# Shaping a nanobody against an archaeal nucleotidyl transferase domain protein

The target, an archaeal polymerase nucleotidyl transferase domain-containing protein: MRVLDEWVERAKMIEGWRGWSRKIADAAADVLGDDVEVYVFGSAPRGEAIAASDVDILIVKENVPSEKSNRTEIKLEIERKAGLPKTHPFEIHIVDREEAVTYINHIRESLIRVR

The starting nanobody: QVQLVESGGGLVQAGDSLRLSCAASGRTFSGYSMGWFRQALGKEREFVAVINWNGGSTYYTDSVKGRFTISRDNAKNTVYLQMNSLKPEDTAVYYCARVRAFLSSTPRYQELADYWGQGTQVTVSS

Backbone model:
């Protein structure tokens, strides 16, 4: 894939962030359980995203493993189940409730609940 | 807190079938993945099977694929392991566990378990 084609595909995914975030939320529930909460924040829900932007996804689950390697495996499984390609604009953050408070305090105005 | 109680173990002959049950009590059974593990004498506890919260996804260790089936009944807070075509190498104490995530593969499945049952002995004679 040429570099230009990669930027076009990225921009298409950002434009379609609502559909993709739903797929990610469904995958998160499959992997972590039906009580996960999923939010989108950043420039995409504000209507300010450009091709270089990330679409931030916050996944909140009460009993999340604390070890980074376990969270990385969970993230990769969610990406696979959601049908995300290897290269994509979605930044997936997996946190427990205490960590979520920190994120929410930083991002209040643009948080959209998907699940 | 979660309590897990296995039942259905016993002594059987090679080729026989057994069905293990794991009854859960306490908070939040129906929203979590559940797994079966086993430990043979002198060996480390090993992953056998896992099922996600709604039963839509299952994953098995290679040595039991096609012979064992994990299932769940969320109305009864119970997870099952149907074990067919049992072999002497299936002899072990079988443990039910609540698992914090469903993964289609990992060498670290024991690290994802947060609650364990007491275990039930399965012995398969030749």
């Amino acid at each position: 894939m040429r570099v230009l084609d990669e930027w076009v595909e990225r921009a298409k995914m950002i434009e379609g962030w609502r559909g993709w975030s739903r797929k990610i939320a469904d995958a998160a529930a499959d992997v972590l359980g039906d009580d996960v909460e999923v939010y989108v924040f950043g420039s995409a829900p504000r209507g300010e995203a450009i091709a270089a932007s990330d679409v931030d996804i916050l996944i909140v689950k009460e009993n999340v493993p604390s070890e980074k390697s376990n969270r990385t495996e969970i993230k990769l499984e969610i990406e696979r189940k959601a049908g995300l390609p290897k290269t994509h604009p979605f930044e997936i953050h997996i946190v427990d409730r205490e960590e979520a408070v920190t994120y929410i305090n930083h991002i209040r105005e643009s948080l959209i609940r998907v699940r | 807190q979660v309590q897990l109680v296995e039942s259905g173990g016993g002594l059987v002959q090679a080729g026989d079938s057994l069905r293990l049950s794991c009854a859960a009590s306490g908070r939040t059974f129906s929203g979590y993945s559940m797994g079966w593990f086993r430990q043979a004498l002198g060996k480390e506890r090993e992953f056998v099977a896992v099922i996600n919260w709604n039963g839509g996804s299952t994953y098995y260790t290679d040595s039991v694929k096609g012979r064992f089936t994990i299932s769940r009944d969320n109305a009864k807070n119970t997870v099952y392991l149907q074990m067919n075509s049992l072999k002497p190498e299936d002899t072990a104490v079988y443990y039910c566990a609540r698992v914090r995530a469903f993964l289609s593969s990992t060498p670290r499945y024991q690290e994802l378990a947060d609650y364990w049952g007491q275990g039930t002995q399965v012995t398969v004679s030749s």

The site includes the target's helical residues Ala29 to Leu32 and the loop after them, the stretch from Lys61 to Pro65, and a helical face from Ser69 to Lys81, where Ile74 lies among charged side chains. Numbering runs sequentially along each chain, not by an antibody scheme. All structures and changes in binding here come from computation, not experiment.

## S104Y

What happens when tyrosine replaces Ser104 in the binder's CDR3? The modelled interface deteriorates sharply. Serine hydrogen-bonds to target Glu77, whereas the tyrosine candidate cannot be placed reliably. Tyrosine also carries a hydroxyl, but its ring probably holds that group too far out.

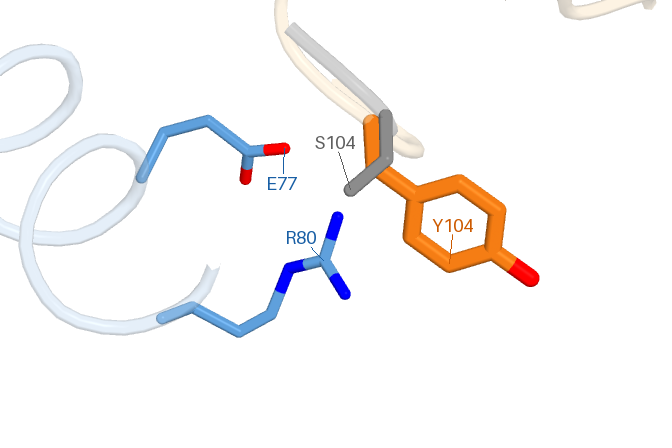
S104Y near target Glu77 and Arg80, with the old side chain gray, the new one orange and target residues blue. Throughout, dashed lines are the polar contacts of just the one model drawn; only those that persist from model to model count as bonds in the text.

## S33P

How does proline fare in place of Ser33 in CDR1? The modelled interface improves, and S33P is carried forward. Serine only grazes target Val31, while proline also brushes Leu32 and Gly33. Binder Gly31 gains a backbone-to-backbone hydrogen bond with target Asp34, and binder Phe102 settles against target Val31. Proline may help by holding the loop in a suitable shape.

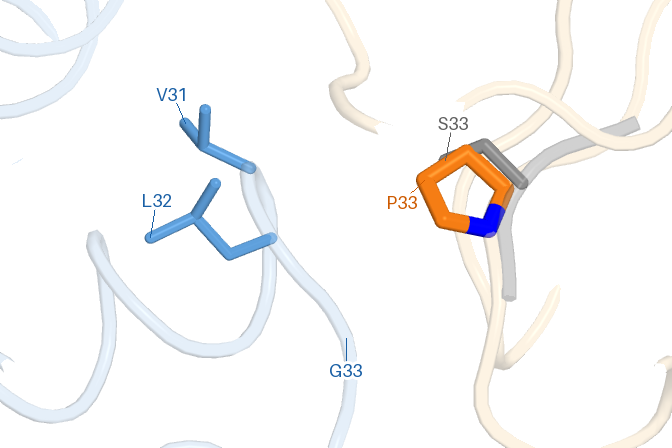
S33P beside target Val31, Leu32 and Gly33.

## L112V

Can valine stand in for Leu112 in CDR3? The modelled interface deteriorates greatly. Leucine rests against target Asn70, and with valine no dependable binding arrangement emerges. The shorter side chain may fail to span the gap.

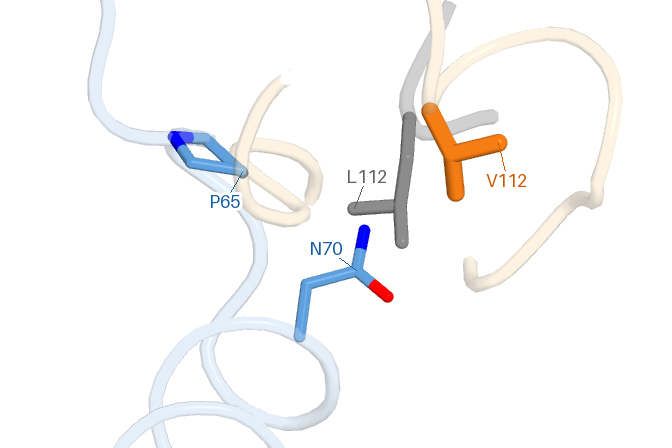
L112V laid onto the earlier design's pose, near target Pro65 and Asn70.

## Y32R

What does arginine do in place of Tyr32 in CDR1? It makes the modelled interface deteriorate severely. Tyrosine lies against target Lys61, while the arginine candidate's position is uncertain. Trading an aromatic surface for a positive charge beside a lysine is a plausible cause.

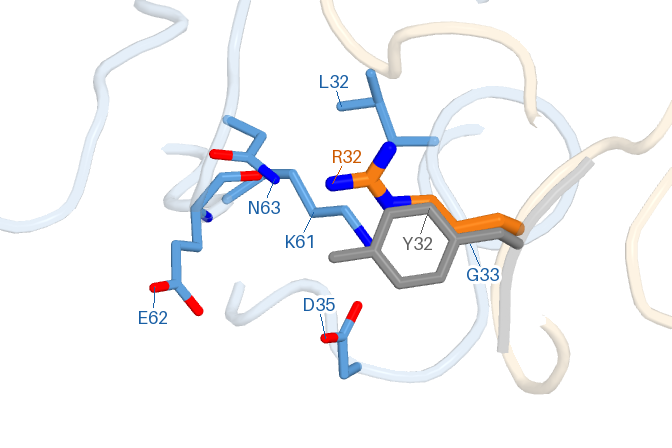
Y32R overlaid on the earlier pose, with target residues including Asp35, Lys61 and Asn63.

## R108T

What follows if CDR3's Arg108 becomes threonine? The modelled interface deteriorates steeply. Arginine forms a hydrogen bond with target Asn70 and a salt bridge with Glu73. The candidate has no trustworthy placement, perhaps because short, neutral threonine supplies neither the reach nor the charge.

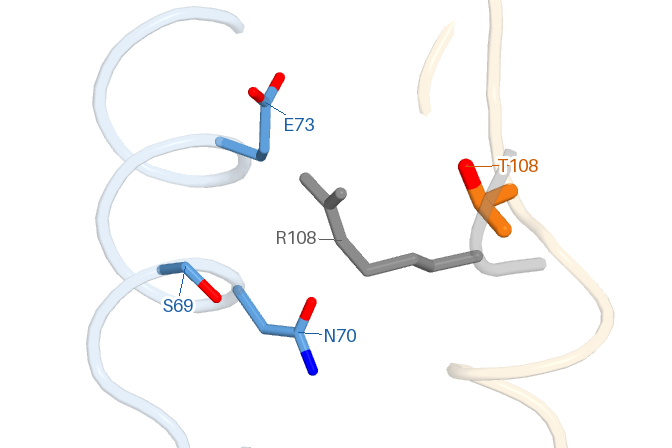
R108T near target Ser69, Asn70 and Glu73.

## S104Y with Pro33

How does tyrosine at binder position 104 fare with Pro33 present? Again the modelled interface deteriorates sharply. Here Ser104 hydrogen-bonds to target Glu77 and Arg80, and its backbone also bonds to Glu77. Tyrosine leaves the complex poorly defined, suggesting that this close polar network has no room for a ring.

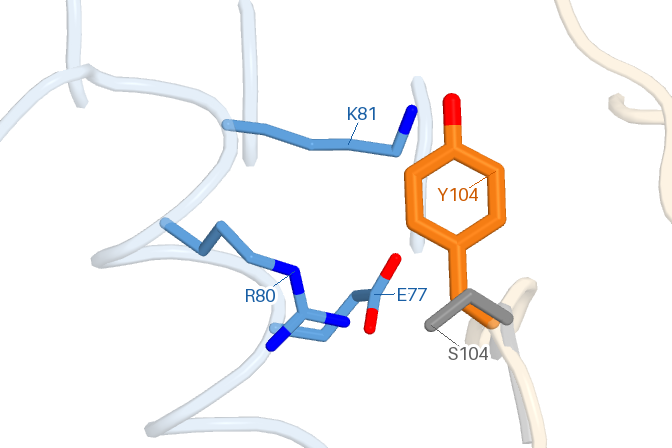
S104Y laid onto the earlier pose, near target Glu77, Arg80 and Lys81.

## R108K

Is lysine interchangeable with the binder's Arg108? Here the modelled interface deteriorates. Lysine keeps the salt bridge to target Glu73 but drops the hydrogen bond to Asn70. Binder Thr106 also loses target Glu73, and binder Phe102 loses packing against target Val31 and Lys81. New contacts, including CDR2 hydrogen bonds to the target backbone, apparently do not compensate.

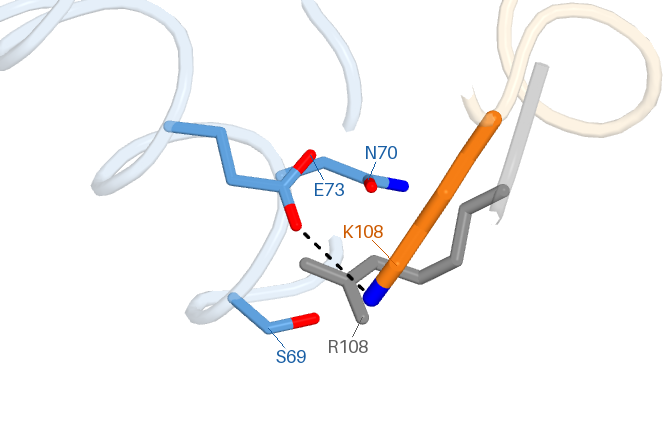
R108K beside target Ser69, Asn70 and Glu73.

## A101K

What comes of changing CDR3's Ala101 to lysine? A large deterioration of the modelled interface follows. Alanine's methyl group sits against target Ile74, and the lysine candidate finds no convincing fit. A long, charged side chain probably cannot be accommodated at this hydrophobic contact.

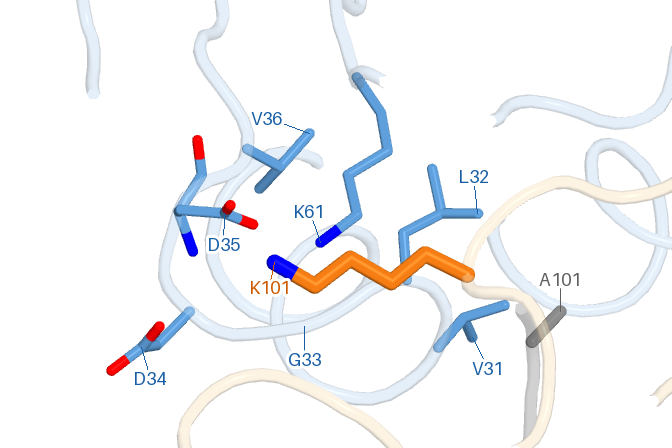
A101K overlaid on the earlier pose, near target Val31 to Val36 and Lys61.

## R100L

How does leucine compare with Arg100 in CDR3? The modelled interface improves, so R100L joins S33P in the best design so far. Leucine retains arginine's contacts with target Asn63 and Pro65 and adds Val64, a patch that seems to suit a compact hydrophobic group. Binder Tyr32 and Arg98 gain hydrogen bonds to target Asn63. The backbone of binder Gly31 switches from target Asp34 to Lys61, while binder Phe102 gives up some packing.

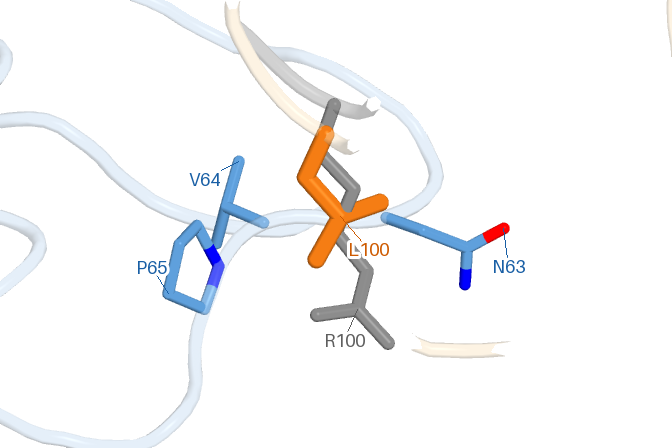
R100L against target Asn63, Val64 and Pro65.

## R108K with Leu100

What does lysine at binder position 108 do alongside Leu100? The modelled interface is essentially unchanged, and arginine stays. Arginine's salt bridge to target Glu73 disappears, lysine makes no lasting contact, and binder Glu111 loses its backbone bond to target Asn70. The contacts do not explain why these losses are tolerated.

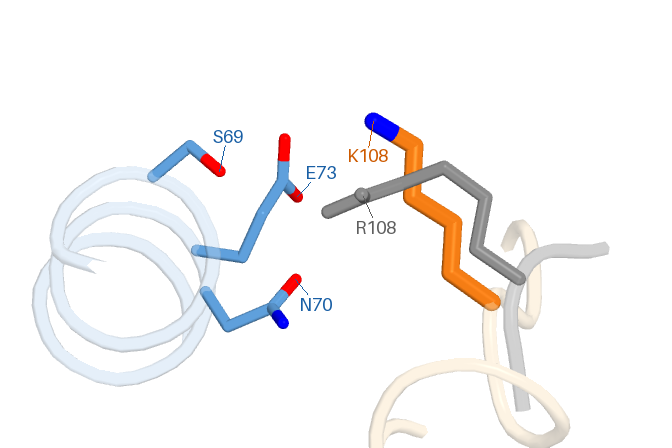
R108K in the Leu100 design, near target Ser69, Asn70 and Glu73.

## L100F

What if the binder's Leu100 becomes phenylalanine? The modelled interface deteriorates. The ring still touches target Asn63, Val64 and Pro65, but binder Arg98 loses its bond to target Asn63, and binder Leu103 leaves target Ile74. Although binder Ala101 gains contact with target Val31, the added bulk may displace useful neighbours.

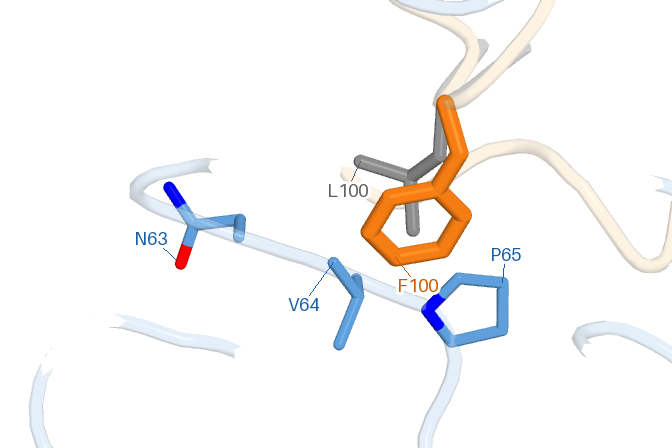
L100F beside target Asn63, Val64 and Pro65.

## L100M

And methionine at the same position? The modelled interface deteriorates here too. Methionine meets the same target residues as leucine, yet binder Tyr32 and Arg98 lose their hydrogen bonds to target Asn63, as binder Glu111 does to target Asn70. New bonds from binder Asp114 and Ser104 seem insufficient. A flexible, unbranched chain may support its surroundings less well.

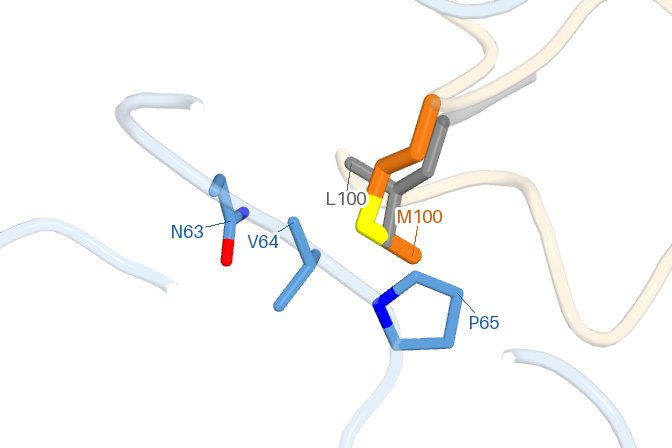
L100M beside target Asn63, Val64 and Pro65.

## A101P

How does proline serve in place of the binder's Ala101? The modelled interface deteriorates heavily. Where alanine nestles against target Ile74, proline yields no reliable complex. Its ring adds bulk, restricts the backbone and removes an amide hydrogen, any of which could disturb CDR3.

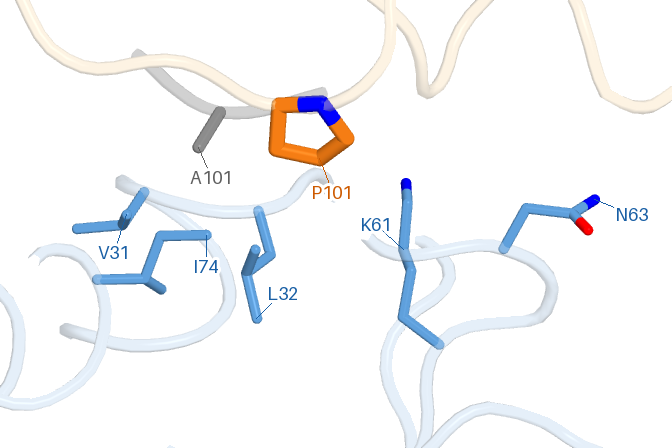
A101P among target Val31, Leu32, Lys61, Asn63 and Ile74.

## E111D

Does shortening CDR3's Glu111 to aspartate matter? The modelled interface holds about level, and glutamate is retained. Both residues hydrogen-bond to target Asn70 through their backbone, which probably makes side-chain length unimportant.

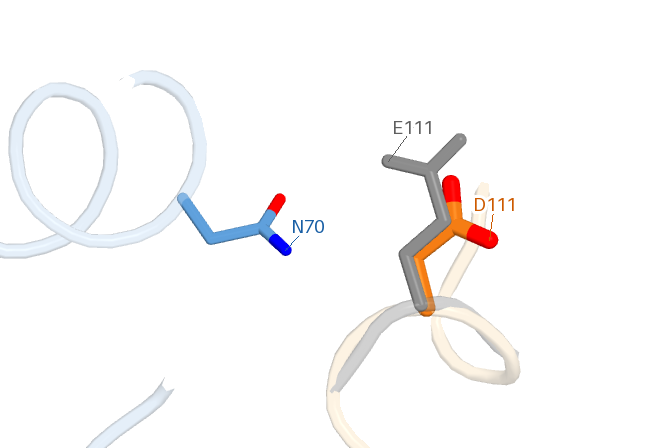
E111D next to target Asn70.

## W53S

What results from exchanging CDR2's Trp53 for serine? The modelled interface improves, and W53S is carried forward with S33P/R100L. Tryptophan leans on target Gly33, whereas serine only skims Ala29, Gly33 and Asp34. Farther away, binder Arg108 gains a hydrogen bond to target Ser69, and binder Glu111 loses its bond to target Asn70. Removing the large ring may let the nanobody seat more comfortably, though the contacts alone do not establish this.

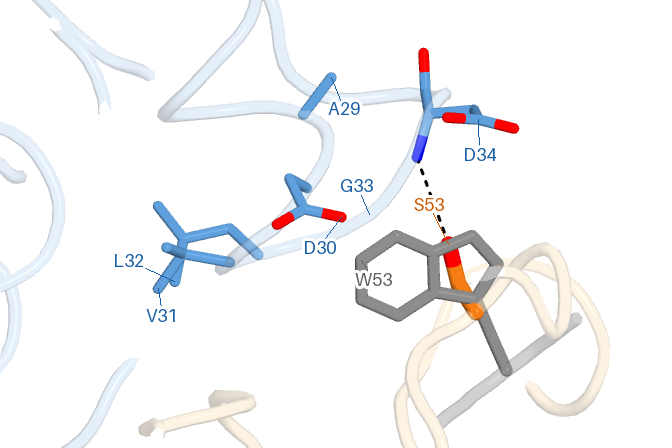
W53S near target Ala29 to Asp34.

## P33R

What effect does arginine have in place of the binder's Pro33? The modelled interface deteriorates drastically. Proline lightly touches target Val31 and Leu32, and the arginine candidate cannot be positioned with any certainty. A large charged group probably fits poorly beside these nonpolar residues.

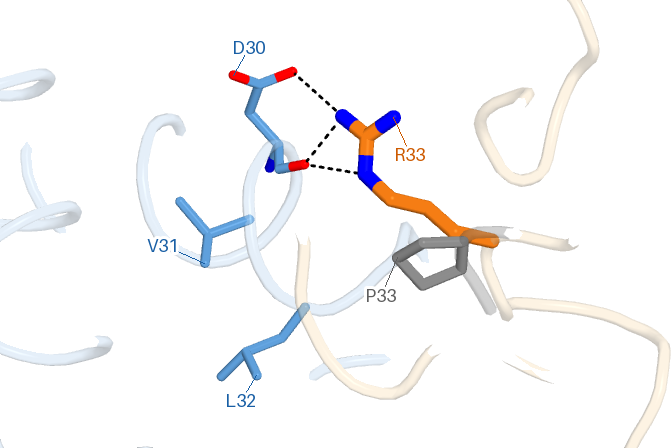
P33R near target Asp30, Val31 and Leu32.

## L100V

How does valine compare with the binder's Leu100? The modelled interface deteriorates by a wide margin. Valine keeps target Pro65 but no longer contacts Asn63 or Val64, suggesting that it is too short. Binder Tyr32 stops packing against target Asn63 and binder Arg108 loses target Ser69, although binder Asp114 gains a bond to target Asn63.

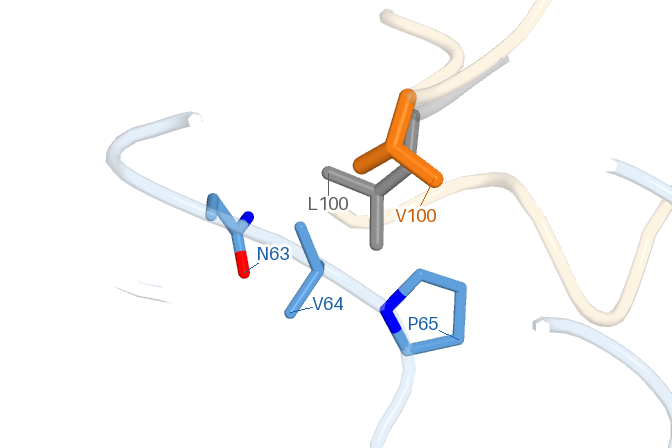
L100V with target Asn63, Val64 and Pro65.

## T106G

What happens when CDR3's Thr106 becomes glycine? The modelled interface stays much the same, and threonine remains. Its hydrogen bond to target Glu73 vanishes, and glycine makes no persistent contact. That bond may add little because binder Arg108 also engages the same glutamate.

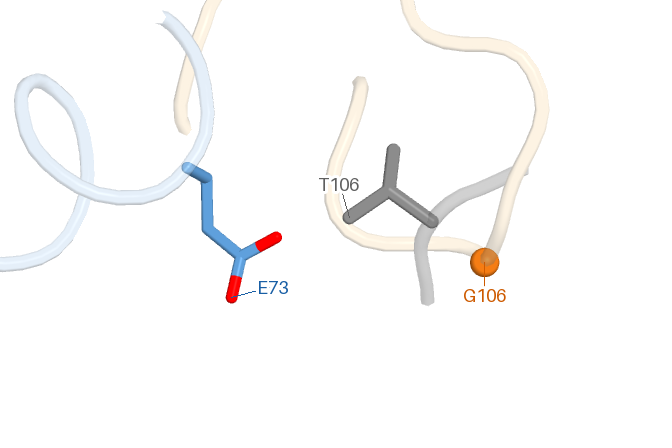
T106G next to target Glu73.

## S33P/W53S/R100L

The best design overall carries S33P/W53S/R100L. Its interface is predicted with confidence and is greatly improved over that of the starting nanobody.

Its sequence: QVQLVESGGGLVQAGDSLRLSCAASGRTFSGYPMGWFRQALGKEREFVAVINSNGGSTYYTDSVKGRFTISRDNAKNTVYLQMNSLKPEDTAVYYCARVLAFLSSTPRYQELADYWGQGTQVTVSS

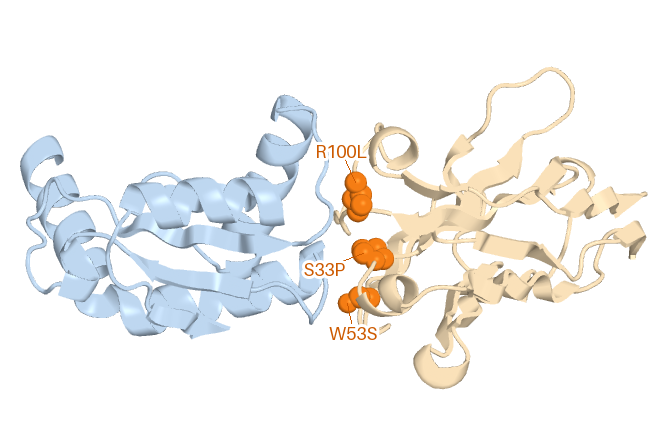
The final complex, with the target pale blue, the binder pale orange and the S33P/W53S/R100L side chains as orange spheres.

## What this target wants from a binder

The predictions favor an interface carried mainly by CDR3, with support from CDR1. Against target Asn63 to Pro65, binder position 100 does best with leucine, ahead of arginine, phenylalanine, methionine and valine, so shape appears to matter as well as hydrophobicity. Binder Tyr32 and Arg98 add hydrogen bonds to target Asn63, and binder Phe102 pairs its backbone with target Val31.

Along the target helix, the models favor small binder residues at the close contacts: Ala101 against target Ile74 and Ser104 at target Glu77. Binder Leu103 and Leu112 provide packing. Position 108 prefers a long, positive side chain near target Glu73, with arginine more dependable than lysine. Near target Ala29 to Asp34, the binder is predicted to benefit from proline at 33 and serine at 53, while T106G and E111D elsewhere are tolerated without gain.

The predictions argue against arginine at binder positions 32 and 33, lysine or proline at 101, and tyrosine at 104. They also disfavor shortening to valine at 100 or 112, or to threonine at 108.